Client: The site on my target, bacterial DNA polymerase III subunit delta, features a phenylalanine on a surface loop.

The target sequence: MQSFLIIAKDKNKASTHISNFLKEEGINPFDVNLQTFEKAMGIPDVRNIQKSILLKPFRGKTKAVVIEAYENITIEAQNALLKVLEEPPANTLIIISTSSKELILPTIISRCKIIELEEKEVSLGNEDISSLNDFLNIILSGKAGDKLKIAEVIAKNKESTVLWLEKMAVFVRSKLTDNSNDLKYLNFLKKLQKTYKAIKSTNVSQRTALENLFLSL

My starting minibinder: SRAAEELLAWIRRTAKRLGKKYGIKEIYPYLRNGMYLVQGPGLELTDEEIEELARFVAYNYYAYDPDVDPERVMEAAREFFREAREELKRRQ

Predicted complex (target, then binder):
Amino acid sequence: MQSFLIIAKDKNKASTHISNFLKEEGINPFDVNLQTFEKAMGIPDVRNIQKSILLKPFRGKTKAVVIEAYENITIEAQNALLKVLEEPPANTLIIISTSSKELILPTIISRCKIIELEEKEVSLGNEDISSLNDFLNIILSGKAGDKLKIAEVIAKNKESTVLWLEKMAVFVRSKLTDNSNDLKYLNFLKKLQKTYKAIKSTNVSQRTALENLFLSL
Amino acid sequence: SRAAEELLAWIRRTAKRLGKKYGIKEIYPYLRNGMYLVQGPGLELTDEEIEELARFVAYNYYAYDPDVDPERVMEAAREFFREAREELKRRQ
């Protein structure tokens, strides 16, 4: 059967998505084998998964093996998984859930259907596109005072600042795919991602972090 | 949520204790998976449902350790889900 790779920042949202997907596929809940790893997944863990795959479905015709690997999967373990993914059992749906494609070897990615879960707040509406374009023009080409005013407007609280950064990253990436190789967009995206991680992982002032970001451009 | 985190902590502690009692390594993930069935589809944990969950746990645990006595796993699971039934009543 087709194998799946679910990319999600929030493990709980991925778990809900997978549960709904399996229900839609008609998988009996008793035929779901959940393998969750609280530490790096190694070769012994893959051997146990391979043994689990040999078990017939408990109640239905098809079983699902769900591998939640959010702590890391060693390169050796990923290579061991390849054999299963190259010749997946006909009666077994394999789902791998992890936080980033960067953690996964290209050989595994090529054998899976990739589903990247988007945060609900990250989609861009028409009004988002218009305002983000206006902000981008000022951030890249405007005066320092205008950049500082944007930082003040955006940095209301941690949640709204994080959402704005996520939306701006999506928008700037779309600019790069329009055959523009403008190094200014690439530079902004790199610094934006660095600022995003700092705000999410620490208690830095959102306003100060945005001001530093915008003035560095 | 805080309530969900507290229930998960209870599951972990209870599974660790019963794993030691019955000599079963790493039983926690399999008992937790059984609790997803209790919470998701909404099992009432009747004696029949507890027996079915015990078979489910032992069946899936076999993939992890095929040398274990499956009846020992089933007994640990029966005790776990009986305790889970009382714990869920106290949290209502």
């Amino acid at each position: 059967m087709q194998s799946f790779l679910i990319i999600a920042k929030d493990k709980n949202k991925a778990s809900t998505h997978i549960s709904n997907f399996l229900k839609e596929e008609g998988i009996n809940p008793f035929d779901v084998n959940l393998q969750t790893f609280e530490k790096a997944m190694g070769i012994p863990d893959v051997r146990n998964i391979q043994k689990s795959i040999l078990l017939k479905p408990f109640r239905g015709k098809t079983k699902a093996v769900v591998i939640e690997a959010y702590e890391n999967i060693t390169i050796e373990a990923q290579n061991a998984l390849l054999k299963v993914l190259e010749e997946p059992p006909a009666n077994t749906l394999i789902i791998i859930s992890t936080s980033s494609k960067e953690l996964i070897l290209p050989t595994i990615i090529s054998r899976c259907k990739i589903i990247e879960l988007e945060e609900k707040e990250v989609s861009l509406g028409n009004e988002d596109i218009s305002s983000l374009n206006d902000f981008l023009n000022i951030i890249l080409s405007g005066k320092a005072g205008d950049k500082l005013k944007i930082a003040e407007v955006i940095a209301k609280n941690k949640e709204s600042t994080v959402l704005w950064l996520e939306k701006m990253a999506v928008f700037v990436r779309s600019k790069l795919t329009d055959n523009s190789n403008d190094l200014k967009y690439l530079n902004f995206l790199k610094k934006l991602q660095k600022t995003y991680k700092a705000i999410k992982s620490t208690n830095v002032s959102q306003r100060t972090a945005l001001e530093n970001l915008f003035l560095s451009l | 949520s805080r309530a969900a985190e507290e229930l998960l902590a209870w599951i972990r502690r209870t599974a660790k204790r019963l794993g030691k009692k019955y000599g079963i390594k790493e039983i926690y993930p399999y008992l937790r998976n059984g609790m997803y069935l209790v919470q998701g589809p909404g099992l009432e944990l009747t004696d029949e449902e507890i027996e079915e969950l015990a078979r489910f746990v032992a069946y899936n645990y076999y993939a992890y350790d095929p040398d274990v006595d499956p009846e020992r796993v089933m007994e640990a699971a029966r005790e776990f889900f009986r305790e889970a039934r009382e714990e869920l009543k106290r949290r209502q």

Consultant: Every structure and change in binding here is computed, not measured. We compare each candidate with the template, the best design so far.

Client: Take L37->K with A63->D. Binder L37 rests on target P29 and that phenylalanine, F30; binder A63 meets target K51 and L55. Candidate and template bind about equally: true or false?

Consultant: False; predicted binding is worse, and no reliable pose emerges. Charges probably suit these greasy contacts poorly, though either substitution could be responsible.

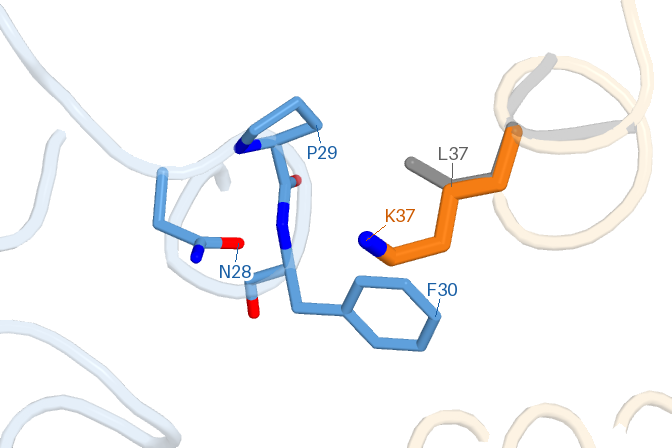
L37->K overlaid on the template pose near target P29 and F30, with old side chains gray, new ones orange and target residues blue. Throughout, dashed lines are the polar contacts of just the one model drawn; the text follows the consensus of the predictions, so the two can differ.

Client: Would A63->T with Y64->R be a step backward? Binder A63 sits against target K51 and L55, while Y64 grazes target N48.

Consultant: Yes, modelled binding worsens and the docking becomes uncertain. Branched threonine may fit poorly, but arginine could also be responsible.

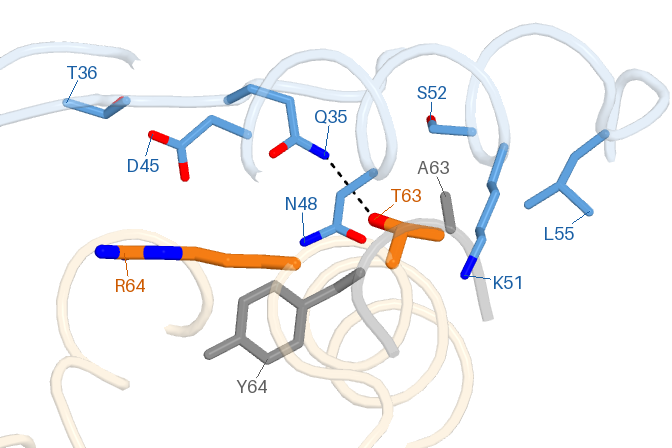
A63->T and Y64->R near target N48, K51 and L55.

Client: What is expected of F56->H with Y64->W? Binder F56 lies against target F30, and Y64 skims target N48.

Consultant: Likely impaired binding, with no dependable pose. Polar histidine may partner F30 less well, though tryptophan's bulk could matter too.

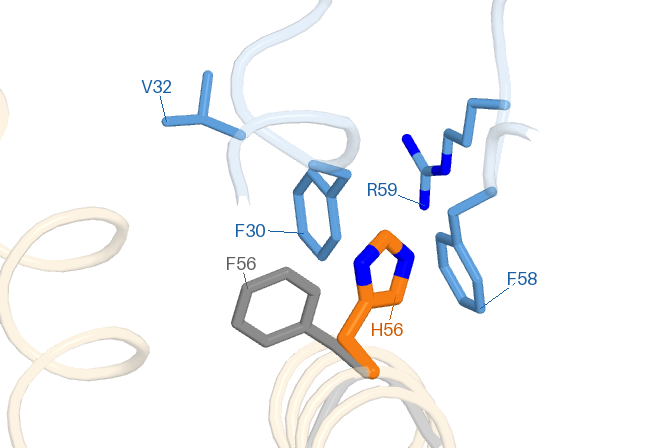
F56->H overlaid on the template pose near target F30 and F58.

Client: Binder R12 forms a salt bridge with target E38, and R32 brushes target T36. After R12->E and R32->Q, how well does it bind?

Consultant: Less well, the prediction says, and its placement is unresolved. Removing positive charges and adding a negative one near E38 plausibly hurts.

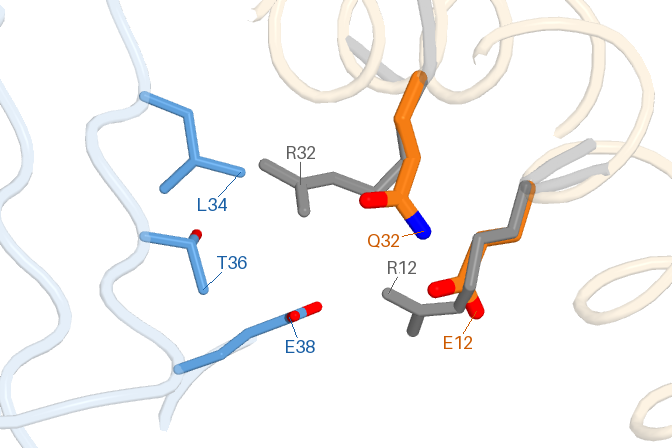
R12->E and R32->Q overlaid on the template pose near target T36 and E38.

Client: Does Y28->R with A63->I gain or lose affinity? Binder Y28 just reaches target E38; A63 contacts target K51 and L55.

Consultant: It loses predicted affinity and finds no convincing pose. Isoleucine may crowd position 63, but its effect is entangled with arginine's.

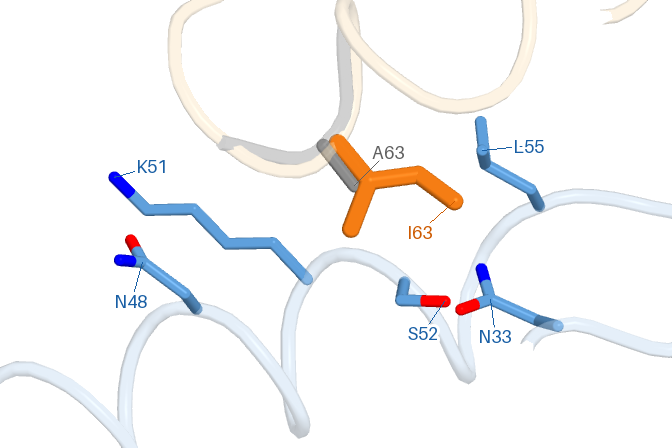
A63->I overlaid on the template pose near target K51 and L55.

Client: Binder E52 touches target F30 and pairs with R59. Binder Y59 lies on target L55 and F58, hydrogen bonding to K56's backbone. Does E52->L with Y59->M reduce binding?

Consultant: Yes, predicted binding falls, leaving the pose unclear. Neither replacement can make those polar bonds, which may explain it.

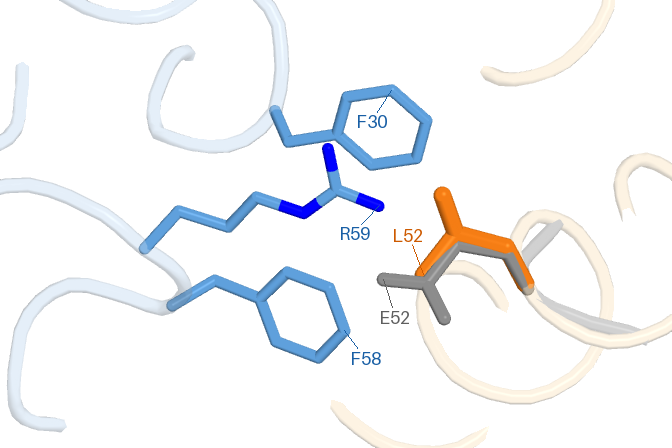
E52->L overlaid on the template pose near target F30 and R59.

Client: A63->G alone removes the methyl touching target K51 and L55. Binding stays about equal: true or false?

Consultant: False; it is computed to be worse, with no settled pose. Glycine offers less contact and tends to loosen helices. With the larger replacements, this suggests alanine fits well.

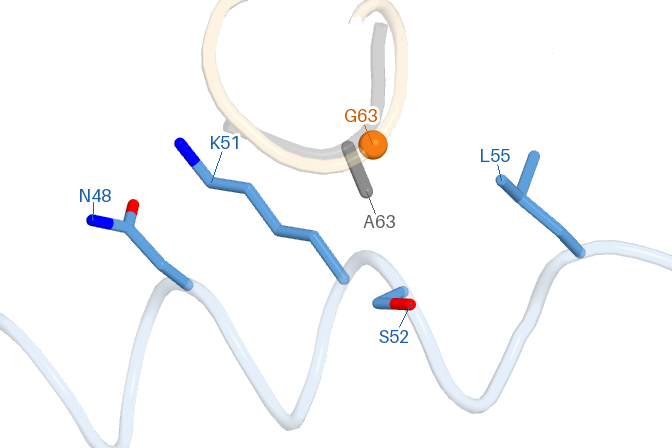
A63->G near target K51 and L55.

Client: Binder G40, in helix 2, has no consistent target contact. Would G40->Q be a step backward?

Consultant: Yes, expected binding worsens on this template. No trustworthy pose results, and the contacts offer no explanation.

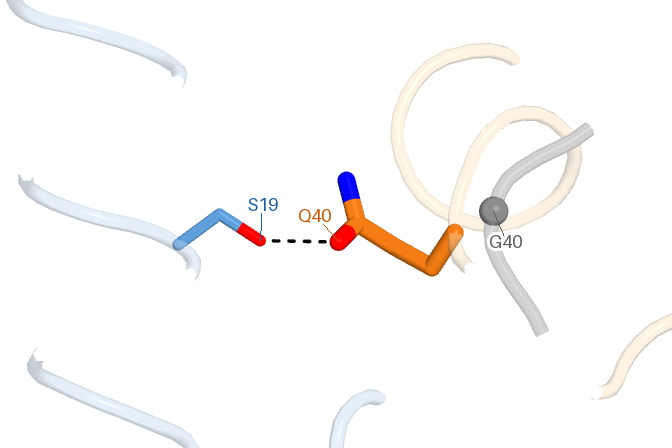
G40->Q near target S19.

Client: Give me the outlook for P29->M. The binder's own P29 also lacks a lasting target contact.

Consultant: Likely impaired, again without a clear predicted pose or a contact to blame. The starting interface may be marginal enough that small disturbances unsettle it.

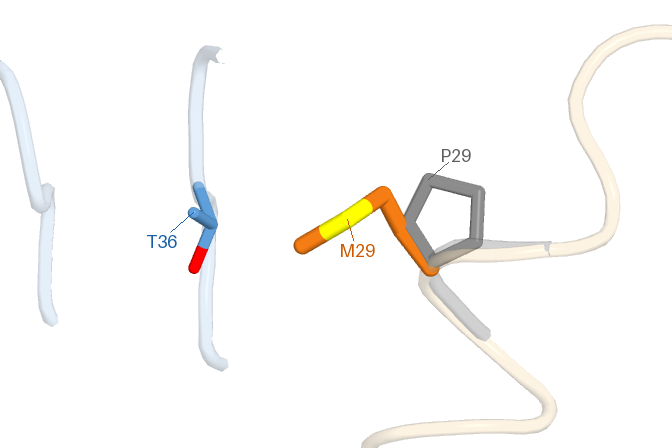
Binder P29->M overlaid on the template pose near target T36.

Client: In helix 3, binder R55 grazes target F58, and N60 hydrogen bonds to target N33. How is binding after R55->E and N60->Q?

Consultant: Predicted to be better, so this becomes the template. Binder E55 leans on target F58 and forms a salt bridge with R59, Q60 rests against target N33, and Y64 settles onto target N48. Offering R59 an opposite charge plausibly helps, though the substitutions share the credit.

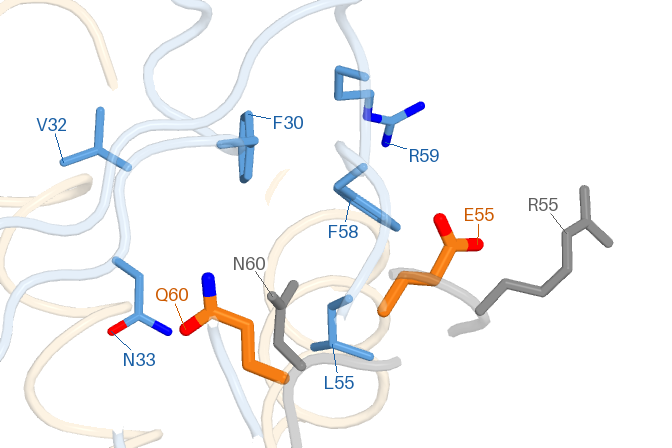
R55->E and N60->Q near target N33, F58 and R59.

Client: Binder R12 pairs with target E38, while P41 has no persistent contact in this template. Does R12->K with P41->F gain or lose affinity?

Consultant: It gains a great deal of predicted affinity, and both substitutions carry forward. Binder K12 keeps the salt bridge, while F41 nestles among target S19, L22, K23, P29 and V32. Binder Y28 now hydrogen bonds to target E38, and R32 meets target T36, albeit near the like-charged K11; Y64 leaves target N48. Burying the ring seems the likelier cause, though lysine may contribute.

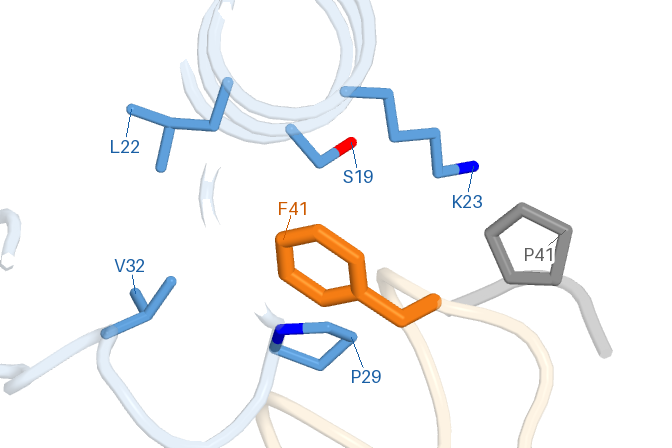
P41->F, with the old binder overlaid on the new pose, among target S19, L22, K23, P29 and V32.

Client: Binder Y36 covers the target strand at V32 and L34. Does Y36->S reduce binding?

Consultant: Yes, sharply, in the prediction. Serine reaches only L34. Binder F41 also loses target S19 and L22, and F56 loses target F58, so the tyrosine probably helps seat the wider interface.

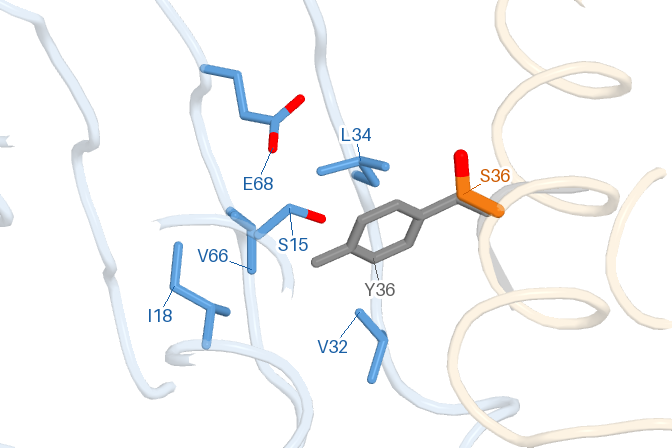
Y36->S near target V32 and L34.

Client: Binder E55 contacts target F58 and R59, and Q60 now hydrogen bonds to target N33. With E55->D and Q60->K, binding is about equal: true or false?

Consultant: False; modelled binding is far worse. Binder D55 keeps F58 but loses the salt bridge, and K60 only brushes target F30, N33 and L55. Binder F41 slips off target S19, and L43 off F30. Aspartate may be too short, and lysine a poor substitute for the amide.

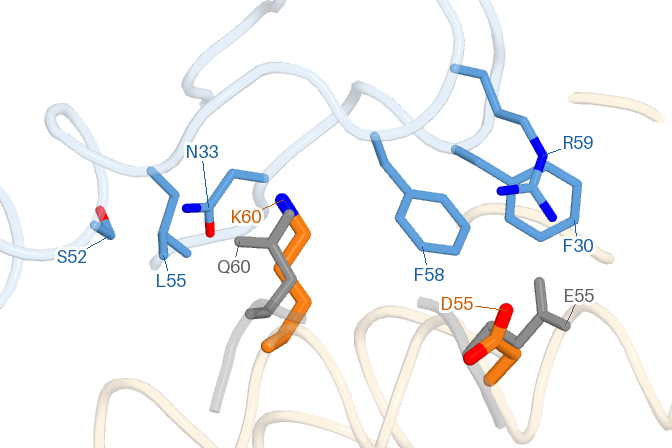
E55->D and Q60->K near target N33, F58 and R59.

Client: Would F41->G be a step backward? That ring sits among target S19, L22, K23, P29 and V32.

Consultant: Yes, a large predicted one. Glycine holds none of those contacts, and binder Y28 and R32 lose their bonds to target E38, although Q60 gains packing on target N33. This lone substitution supports the ring as an anchor.

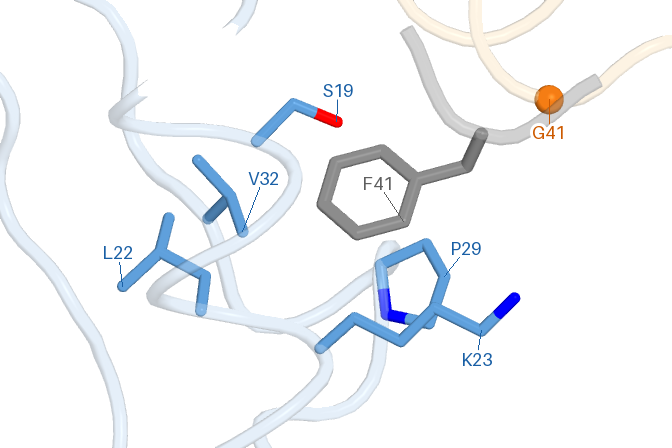
F41->G near target L22, P29 and V32.

Client: What should I expect from N33->A with Y36->L? Binder N33 hydrogen bonds to the backbone of target V32 and L34 and touches target N33; Y36 lies over V32 and L34.

Consultant: Likely severe impairment, with no credible modelled pose. Alanine's side chain cannot hydrogen bond to the strand, and leucine may cover it less well than tyrosine. Their shares are unknown.

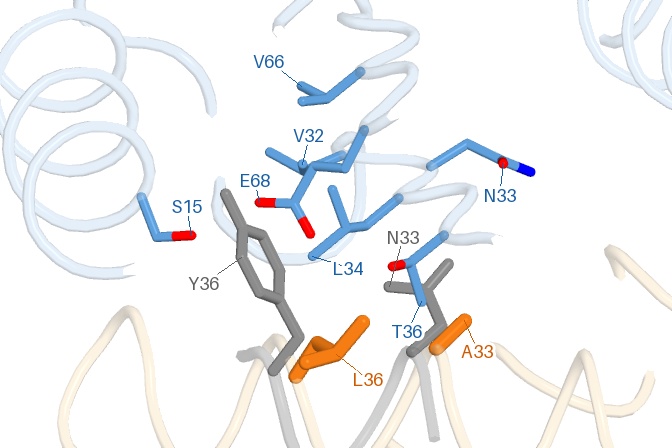
Binder N33->A and Y36->L near target V32, N33 and L34.

Client: Binder L37 contacts target P29, F30 and V32, and G40's backbone now hydrogen bonds to target K23. How is binding after L37->F and G40->L?

Consultant: Far weaker in the prediction, with the docking undetermined. The ring may overfill leucine's space, or a greasy residue at 40 may suit its polar surroundings poorly.

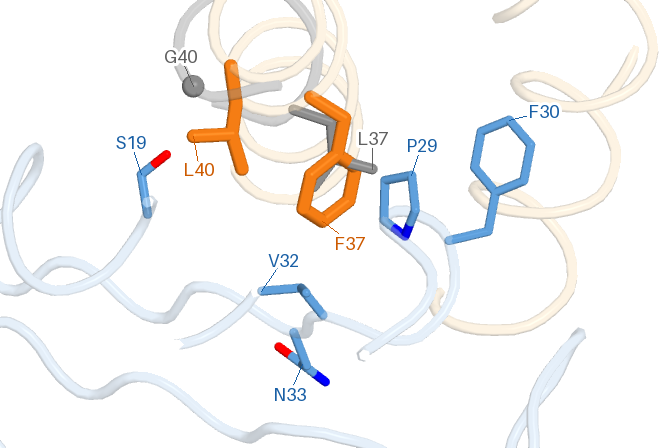
L37->F and G40->L near target S19, P29, F30 and V32.

Client: On this template, with G40's backbone bonded to target K23, does G40->Q alone gain or lose affinity?

Consultant: It gains predicted affinity and is kept. Binder Q40 lightly touches target S15, T16, S19 and K23. Binder N33 adds a hydrogen bond to target N33, while Y36 loses target V32. Such light contacts explain little, but since this substitution hurt earlier, it may help only once F41 anchors the helix nearby.

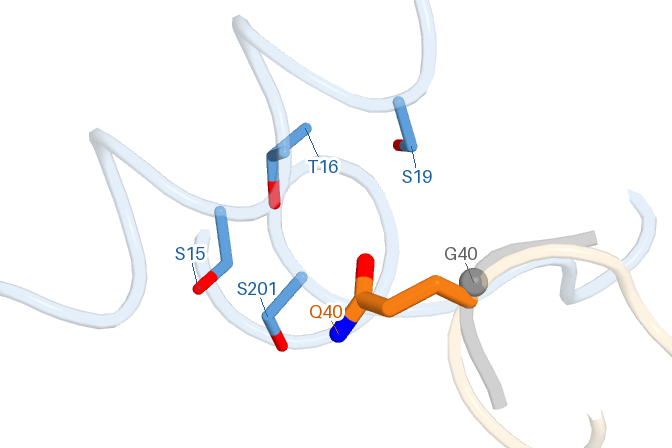
G40->Q near target S15, T16 and S19.

Client: Which design is best overall?

Consultant: That candidate, carrying R12->K, G40->Q, P41->F, R55->E and N60->Q. It is predicted to bind far better than the start, with a well-defined interface.

Its sequence: SRAAEELLAWIKRTAKRLGKKYGIKEIYPYLRNGMYLVQQFGLELTDEEIEELAEFVAYQYYAYDPDVDPERVMEAAREFFREAREELKRRQ

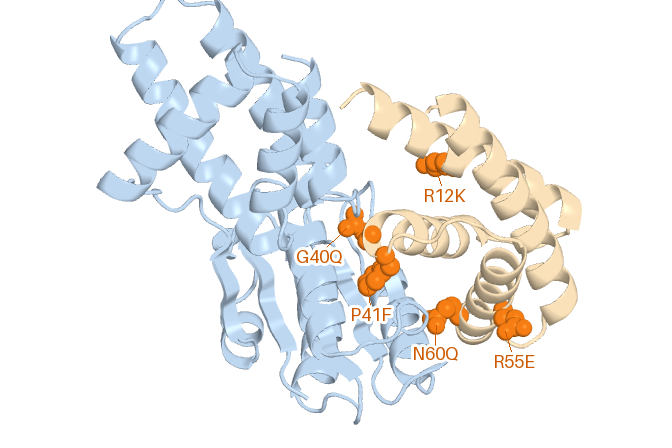
The final complex, with the target pale blue, the binder pale orange and side chains differing from the start as orange spheres.

Client: What does this target want from a binder?

Consultant: The predictions favor an aromatic anchor at binder 41, against target L22, P29 and V32, and tyrosine at 36 over target L34. Single substitutions support both. They also favor surrounding target F30 with nonpolar side chains, here L37, L43, L53 and F56, and placing Y59 and a small A63 against target L55.

Among polar contacts, supported mostly by paired substitutions, they favor amides at binder 33 and 60 for the strand around target N33, glutamates at 52 and 55 for target R59, and positive charges at 12 and 32 for target E38. Glutamine at 40 is favored only in the later setting. They argue against shrinking 36 or 41, replacing alanine at 63 and, more tentatively, putting charges on greasy contacts or shortening the glutamate at 55.